Client: How does a nanobody grip a surface where acidic side chains sit right beside hydrophobic ones? That is the problem at this site on a bacterial AtuA-like ferredoxin-fold domain-containing protein.

The target sequence is: MRIKLYDIAHSRAGDKGNTLTLSLIPYSAEDYPLLCARVTAEAVSHHLQDIVAGEITRYELPNLPALQFVCQQALTGGVTTSLTMDTHGKSLSYALLEMWVETEVNGQGAMDNG

The starting nanobody is: QVQLQESGGGLVQAGGSLRLSCAASGRTSSIKQMGWFRKAPGKEREFVAAIIAKYGFAYYADSVKGRFAFSRDNAKNTVYLQMNSLKPEDTAVYYCVAGTDSGILQNPSDGDLYWGQGTQVTVSS

Modelled complex:
Amino acid sequence: MRIKLYDIAHSRAGDKGNTLTLSLIPYSAEDYPLLCARVTAEAVSHHLQDIVAGEITRYELPNLPALQFVCQQALTGGVTTSLTMDTHGKSLSYALLEMWVETEVNGQGAMDNG
Amino acid sequence: QVQLQESGGGLVQAGGSLRLSCAASGRTSSIKQMGWFRKAPGKEREFVAAIIAKYGFAYYADSVKGRFAFSRDNAKNTVYLQMNSLKPEDTAVYYCVAGTDSGILQNPSDGDLYWGQGTQVTVSS
């Protein structure tokens, strides 16, 4: 079964110079382990490949809980100035939240008999 | 109130396997997560594995990934931990845990957790 990321989490964008940051905060803390397992830096990079040209690094903030993504050289099409990064940052958070998340076990999870 | 009963512990040689069981009773519909912790002598209590009840999604500590497998039987309100390729460092008392709020078992709050009495697992070299 797949769900949209926006059904279980919200996101905010920020910037620091030439980088964009994306937070991903589950509405319920019980979903944090699912976010950790499914919303990897590799999955996010693939999902945002048409928008983000640079490397994406994920940080875990288990005490909130939340994930933080740092996107180096974020925008394709030559737009990395401070005037456009705020607009692209908001678009990026909305784009992130459109990601599909698989809730079924994929090789390492529990087998459900019911 | 939720009650948990573990079983399946014992003595096994390194490289061997055991299957732990945990049967839940009482207000089992309130359970949001179930999991396993272990306590070895001289060590702090350590998270092993858990399942998010609404998805049936299991997650594991790095030290047991690929060796341990979580499963459940919803009709019996029972979870299982299949432990393969056991090592002497897996020796511990294993506790079944149930959480009834939206917290994460990996970072538990004591107020919403129910613990079993524990079952001893001993892995000889």
């Amino acid at each position: 079964m797949r769900i949209k990321l926006y059904d279980i989490a919200h996101s905010r964008a920020g910037d620091k110079g030439n980088t964009l940051t994306l937070s991903l905060i589950p509405y319920s803390a019980e979903d944090y382990p699912l976010l950790c397992a499914r919303v990897t830096a590799e999955a996010v990079s693939h999902h945002l490949q048409d928008i983000v040209a640079g490397e994406i690094t994920r940080y875990e903030l288990p005490n909130l809980p939340a994930l933080q993504f740092v996107c180096q050289q974020a925008l394709t099409g030559g737009v990395t100035t401070s005037l456009t990064m705020d607009t692209h940052g908001k678009s990026l958070s909305y784009a992130l939240l459109e990601m599909w998340v698989e809730t079924e076990v994929n090789g390492q999870g529990a087998m459900d008999n019911g | 109130q939720v009650q948990l009963q573990e079983s399946g512990g014992g003595l096994v040689q390194a490289g061997g396997s055991l299957r732990l069981s945990c049967a839940a009773s009482g207000r089992t519909s309130s359970i949001k997560q179930m999991g396993w912790f272990r306590k070895a002598p001289g060590k702090e209590r350590e998270f092993v594995a858990a399942i998010i009840a609404k998805y049936g999604f299991a997650y594991y500590a790095d030290s047991v990934k690929g060796r341990f497998a979580f499963s459940r039987d919803n009709a019996k309100n029972t979870v299982y931990l299949q432990m393969n390729s056991l090592k002497p460092e897996d020796t511990a008392v294993y506790y079944c845990v149930a959480g009834t709020d939206s917290g994460i078992l990996q970072n538990p709050s004591d107020g919403d957790l129910y613990w079993g009495q524990g079952t001893q697992v001993t892995v000889s070299s």

Consultant: It has to cover the nonpolar surface without stripping water from charges that then have no partner. All the structures and effects here come from computation, with nothing measured in an experiment. Numbering runs sequentially along each chain, without an antibody scheme.

In the starting binder's CDR2, K54 pairs with target E30 and D31, while I52, Y55, F57 and Y59 cover the helical stretch around target P33 and L34. In CDR3, I104 rests against target A29, Y32 and P65, and S102 and N107 form hydrogen bonds to the target backbone.

Client: What does the binder substitution K54L do?

Consultant: It is predicted to bind far worse. Lysine lies against target E30 and forms salt bridges with both E30 and D31, whereas the leucine variant has no reliable placement on the target. Leucine keeps a hydrocarbon chain but drops the charge, which probably leaves those carboxylates short of a partner.

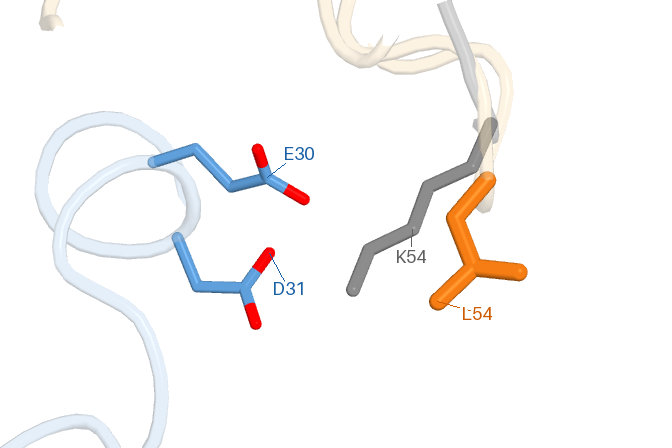
Binder K54L beside target E30 and D31, with the old side chain gray, the new one orange and target residues blue. Here and below, any dashes link polar atoms that lie close in one sampled model; the text follows the consensus of the predictions, so the two can differ.

Client: What about K54Y, F57L, Y59R and I104W together?

Consultant: Predicted affinity decreases sharply, and no dependable pose emerges. Tyrosine cannot reproduce the lysine's salt bridges, and the other substitutions alter side chains that meet target L34, P33 and Y32. Any of them could contribute.

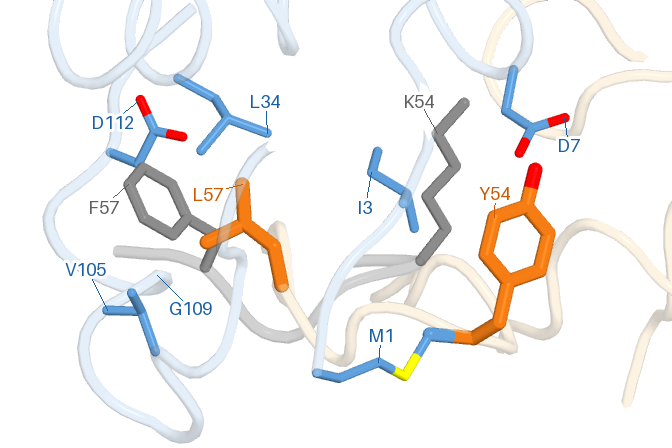
Binder F57L and K54Y, with target residues including I3, L34 and V105.

Client: How do Y55R, F57N and Y59V fare, all in CDR2?

Consultant: They come out far behind the starting design. Three rings that covered target P33, L34 and A37 disappear, and the binding geometry becomes uncertain. Arginine might seem a natural partner for target D31, but any attraction appears insufficient in this combination.

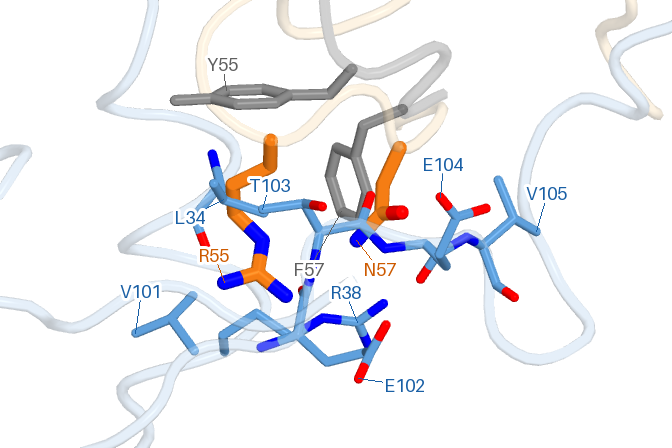
Binder Y55R and F57N, laid onto the earlier pose near target L34, R38 and T103.

Client: And Y55K and F57Y with I104F and N107D?

Consultant: This is expected to be a much weaker binder. Binder Y55 originally hydrogen-bonds to target D31, and N107 to the backbone of target P62. Aspartate lacks asparagine's hydrogen-bond donor, a possible liability, though without a trustworthy pose the cause stays open.

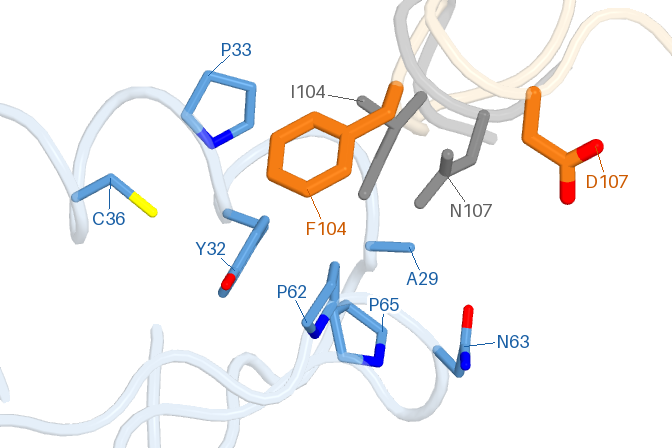
Binder I104F and N107D, overlaid on the earlier pose near target Y32, P62 and P65.

Client: Suppose the substitutions are Y55L, Y59K, G103K and N107I.

Consultant: They are predicted to destabilize the complex greatly, leaving no settled arrangement. Leucine and isoleucine side chains cannot supply the old hydrogen bonds to target D31 and P62. A lysine at binder 103, where glycine only grazes target E30, does not rescue the set.

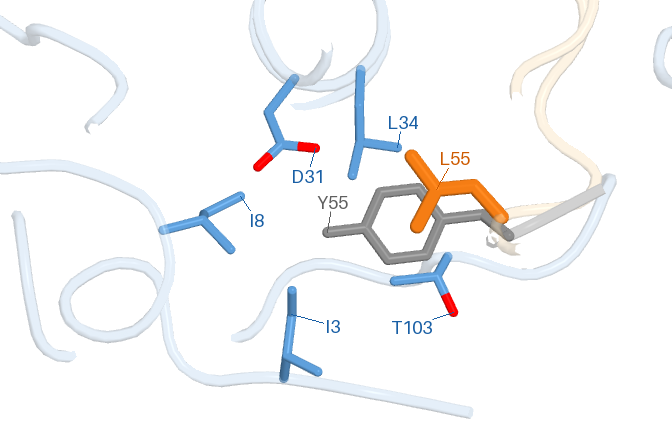
Binder Y55L, placed on the earlier pose near target D31, L34 and T103.

Client: What happens with I52S, A58L, Y59M and S102R?

Consultant: The variant is predicted to bind far worse. Binder I52 and Y59 both lean on target P33, and a small polar serine and a flexible methionine may cover that proline poorly. The new contacts cannot be assigned with confidence.

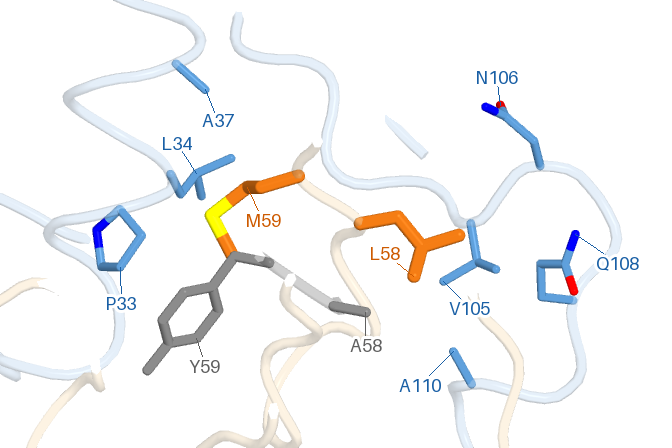
Binder A58L and Y59M, with target P33, L34, A37 and V105.

Client: How about I51W, Y55N, Y59W and N107L?

Consultant: Predicted affinity falls steeply, with no clear docking position. Binder I51 has no lasting contact with the target, so tryptophan there might disturb the nanobody itself. The side chains that hydrogen-bond to target D31 and P62 are also replaced, which offers another explanation.

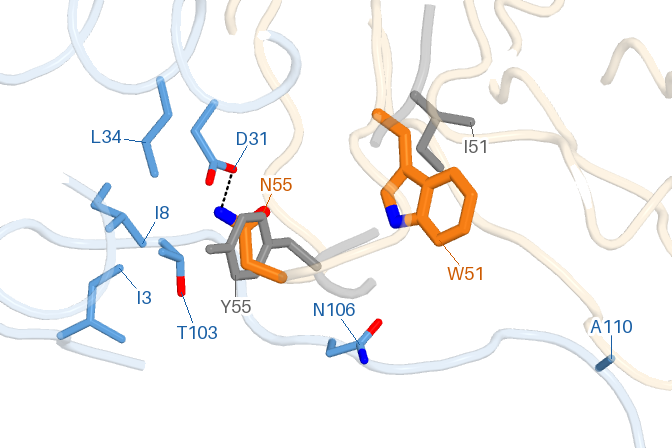
Binder Y55N and I51W, with target residues including D31, L34 and T103.

Client: What do I52V, Y59T and S102A give?

Consultant: They come out far behind, and the pose is unresolved. Binder S102 bonds to target E30 backbone to backbone, which alanine could in principle preserve. Shrinking both side chains on target P33 is therefore a plausible cause, though it is not isolated.

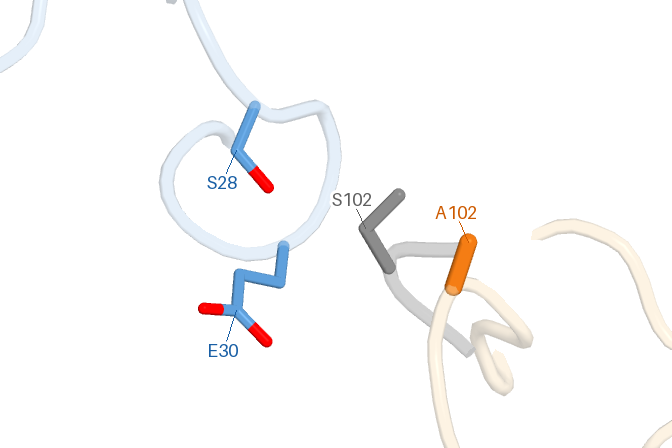
Binder S102A, superimposed on the earlier pose beside target S28 and E30.

Client: And Y55F, F57P and A58G?

Consultant: A much weaker binder is expected, with no convincing fit. Phenylalanine lacks the hydroxyl available for bonding to target D31, and proline removes the aromatic ring lying on target L34 and A37. Adjacent proline and glycine could also reshape CDR2.

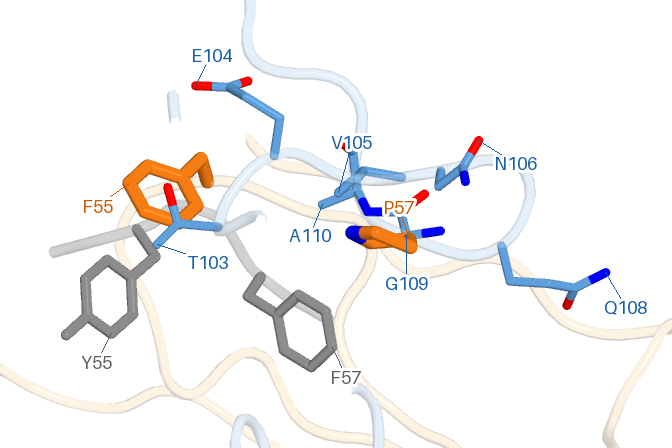
Binder Y55F and F57P, laid onto the earlier pose near target T103, V105 and G109.

Client: What about Q33G, G56L, D101F and G103R, spread over all three CDRs?

Consultant: They are predicted to destabilize the complex severely. The original residues at most brush target E30, and the variant cannot be placed reliably, so contacts do not explain this. Adding and removing glycines may change the shapes the loops adopt.

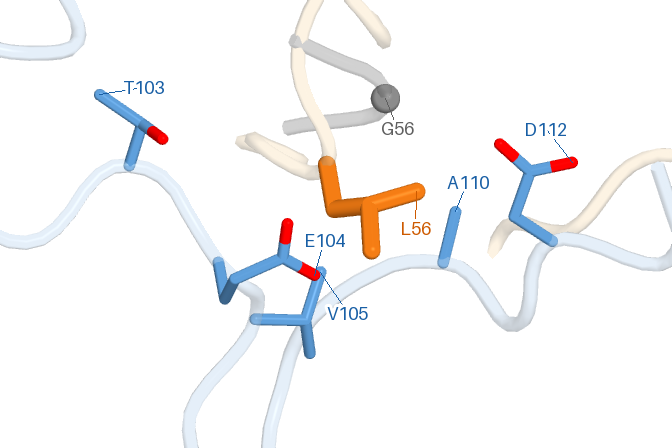
Binder G56L, overlaid on the earlier pose near target T103, E104 and V105.

Client: What does Y55K do alone?

Consultant: It is predicted to bind far worse. Tyrosine hydrogen-bonds to target D31 while lying against D31, L34 and T103, and with lysine no firm pose remains. Lysine could in principle pair with the aspartate, so the result suggests that charge cannot stand in for the ring's broad surface.

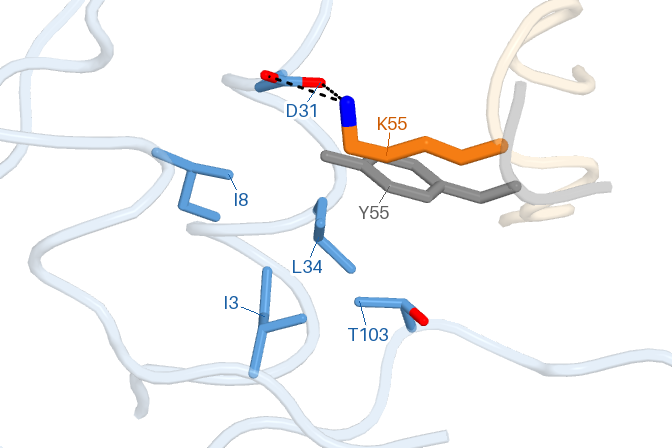
Binder Y55K among target I3, I8, D31, L34 and T103.

Client: And Y55T?

Consultant: Predicted affinity again decreases greatly, with the placement in doubt. Threonine keeps a hydroxyl but is probably too short to reach target D31 and cover L34 as tyrosine does. Size and shape seem to matter at this position.

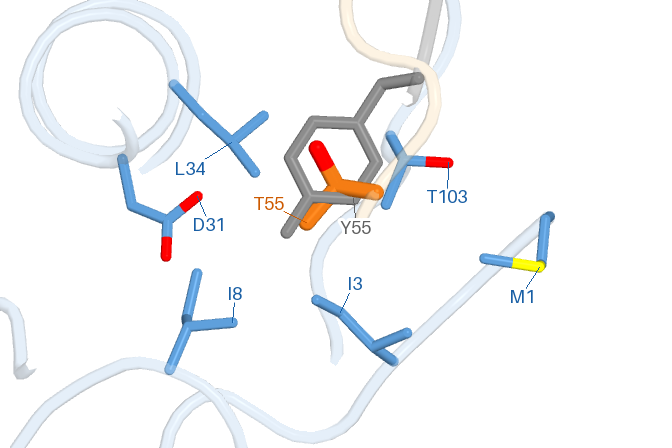
Binder Y55T, with target residues including M1, D31, L34 and T103.

Client: How does a variant with I52H, K54H, F57Q and Y59L compare?

Consultant: It comes out far behind and lacks a well-defined pose. Histidine is mostly uncharged at neutral pH, so it is likely a poor replacement for the lysine at target E30 and D31. More polar side chains facing target P33 and L34 may add to the cost.

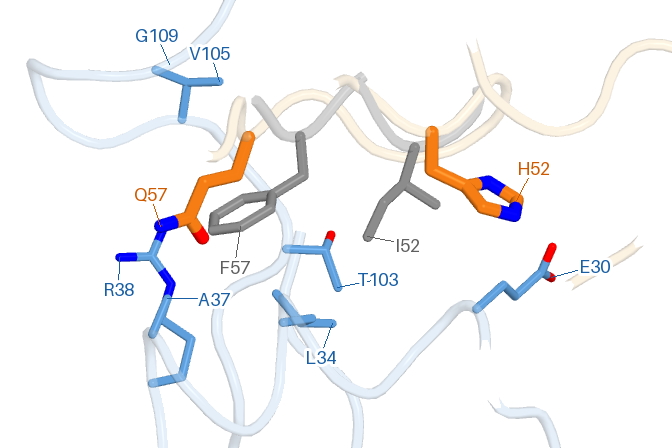
Binder F57Q and I52H, placed on the earlier pose near target E30, L34 and A37.

Client: What about Q33R, K54N and G103K?

Consultant: This is expected to be a far weaker binder, so the starting design remains the best design so far. Positive charges arrive at two positions that skim target E30, while the salt bridges of binder K54 go. No credible pose results, hinting that where a charge sits matters more than net charge.

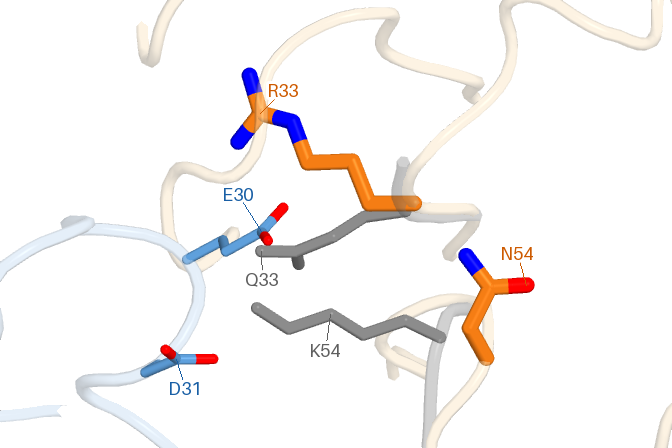
Binder K54N and Q33R, superimposed on the earlier pose beside target E30 and D31.

Client: What does A58T do in CDR2?

Consultant: It is predicted to bind better and becomes the best design so far. Alanine lightly touches target V105 and G109, and threonine only grazes V105, so local contacts do not explain the gain. The pose shifts, however, and the branched side chain may favor a different seating of the binder.

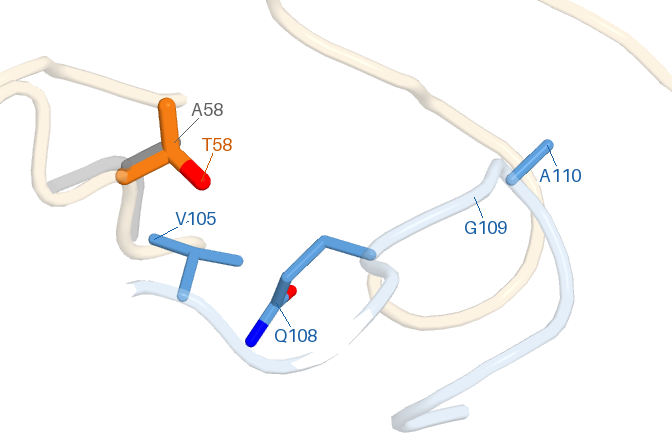
Binder A58T beside target V105, Q108, G109 and A110.

Client: Keeping T58, what happens with K32R, Y55W and I104Y?

Consultant: Predicted affinity increases, and all three are carried forward. In CDR1, R32 retains the salt bridge that K32 makes with target E30, though it loses the packing there. Binder W55 preserves the hydrogen bond to target D31 and the contacts with L34 and T103, and reaches target M1 and I3 as well. Tryptophan offers a larger ring system that still carries a donor, which seems to suit this mixed patch.

In the shifted pose, binder I104 has no persistent contact. Y104 lies against target A29, Y32, P33 and P65 and hydrogen-bonds to the backbone of P62. Binder S102 and N107 also regain their starting hydrogen bonds, and N107 adds one to target N63. The aromatic substitutions look helpful, but none of the three is tested alone.

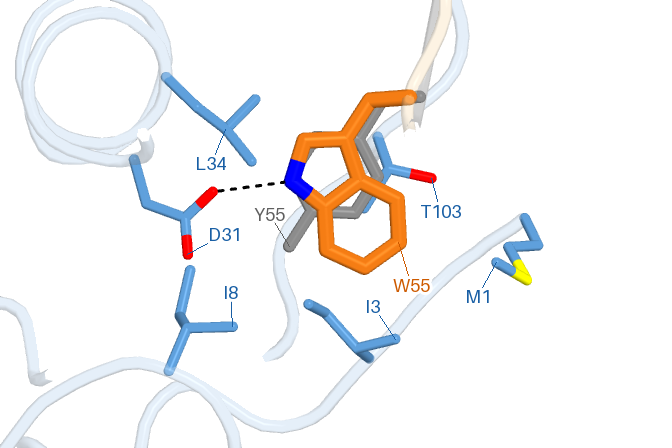
Binder Y55W among target M1, I3, I8, D31, L34 and T103.

Client: On that design, what about G99L, N107Q, P108I and L113G in CDR3?

Consultant: They are predicted to stabilize the complex, making this the best design so far. Binder Q107 rests against target P62, giving up asparagine's hydrogen bonds to P62 and N63. The other three positions have no sustained target contact before or after. The contacts therefore leave the gain unexplained, although a change in the loop's preferred shape is possible.

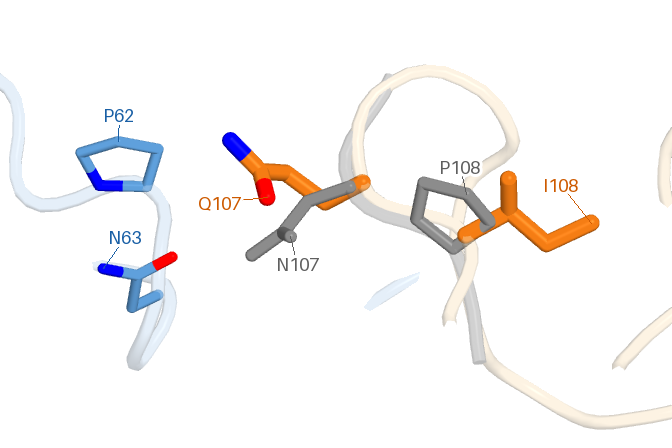
Binder N107Q and P108I, with target P62 and N63.

Client: And adding G56S, F57Y and G103Y?

Consultant: That variant is predicted to bind worse, so these substitutions are dropped. Binder Y57 keeps target L34 but trades A37 for V105. S56 loses glycine's faint touch on target V105, and Y103 only skims target A29 and E30, as glycine does. Elsewhere, binder W55 gains target I8 while Q107 loses target P62. The lost packing may outweigh the new, but no single substitution can be blamed.

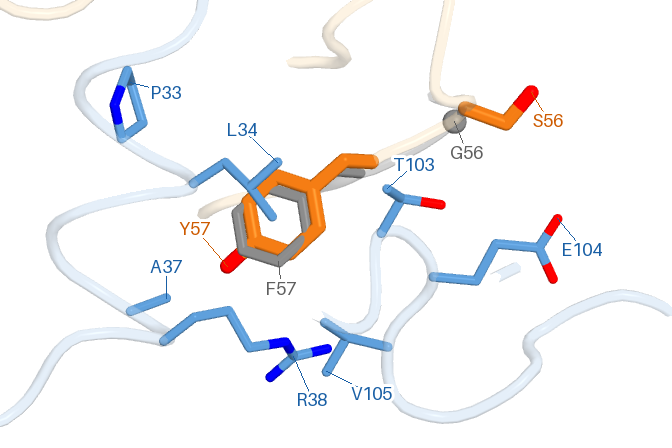
Binder F57Y and G56S, with target residues including L34, A37 and V105.

Client: Which design is best overall?

Consultant: The one carrying K32R, Y55W, A58T, G99L, I104Y, N107Q, P108I and L113G. It is predicted to bind far better than the start, and its interface is modelled with confidence.

Its sequence is: QVQLQESGGGLVQAGGSLRLSCAASGRTSSIRQMGWFRKAPGKEREFVAAIIAKWGFTYYADSVKGRFAFSRDNAKNTVYLQMNSLKPEDTAVYYCVALTDSGYLQQISDGDGYWGQGTQVTVSS

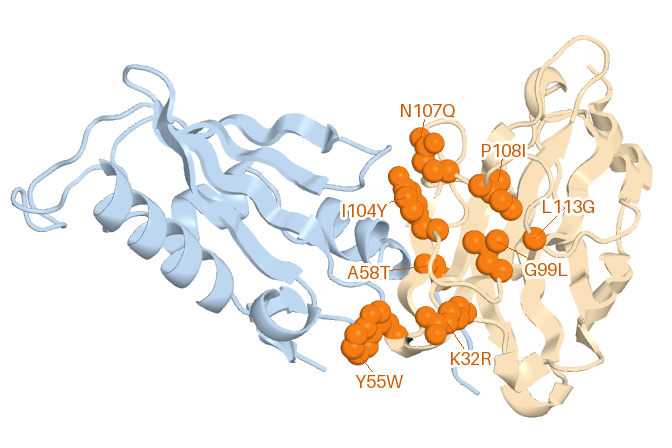
The whole final complex, with the target pale blue, the binder pale orange and side chains that differ from the start as orange spheres.

Client: So what does this target want from a binder?

Consultant: The predictions favor well-placed positive charges next to broad hydrophobic contact. Binder K54 pairs with target E30 and D31, and R32 joins it at E30. Binder I52 and Y59 cover target P33, and F57 covers target L34 and A37, although those three positions only ever change alongside others.

At binder 55 and 104, the favored design has aromatic side chains that also form hydrogen bonds: tryptophan toward target D31 and tyrosine toward the backbone of target P62. Threonine is favored over alanine at binder 58. Binder Q33 and S102 hold the backbone of target E30, framework Y60 holds that of target G109, and binder Q107 leans on target P62.

The predictions argue against removing the charge at binder 54 or putting a nonaromatic side chain at 55, even a positive one. Less certainly, they disfavor shrinking the side chains over target P33 and L34 or making them more polar.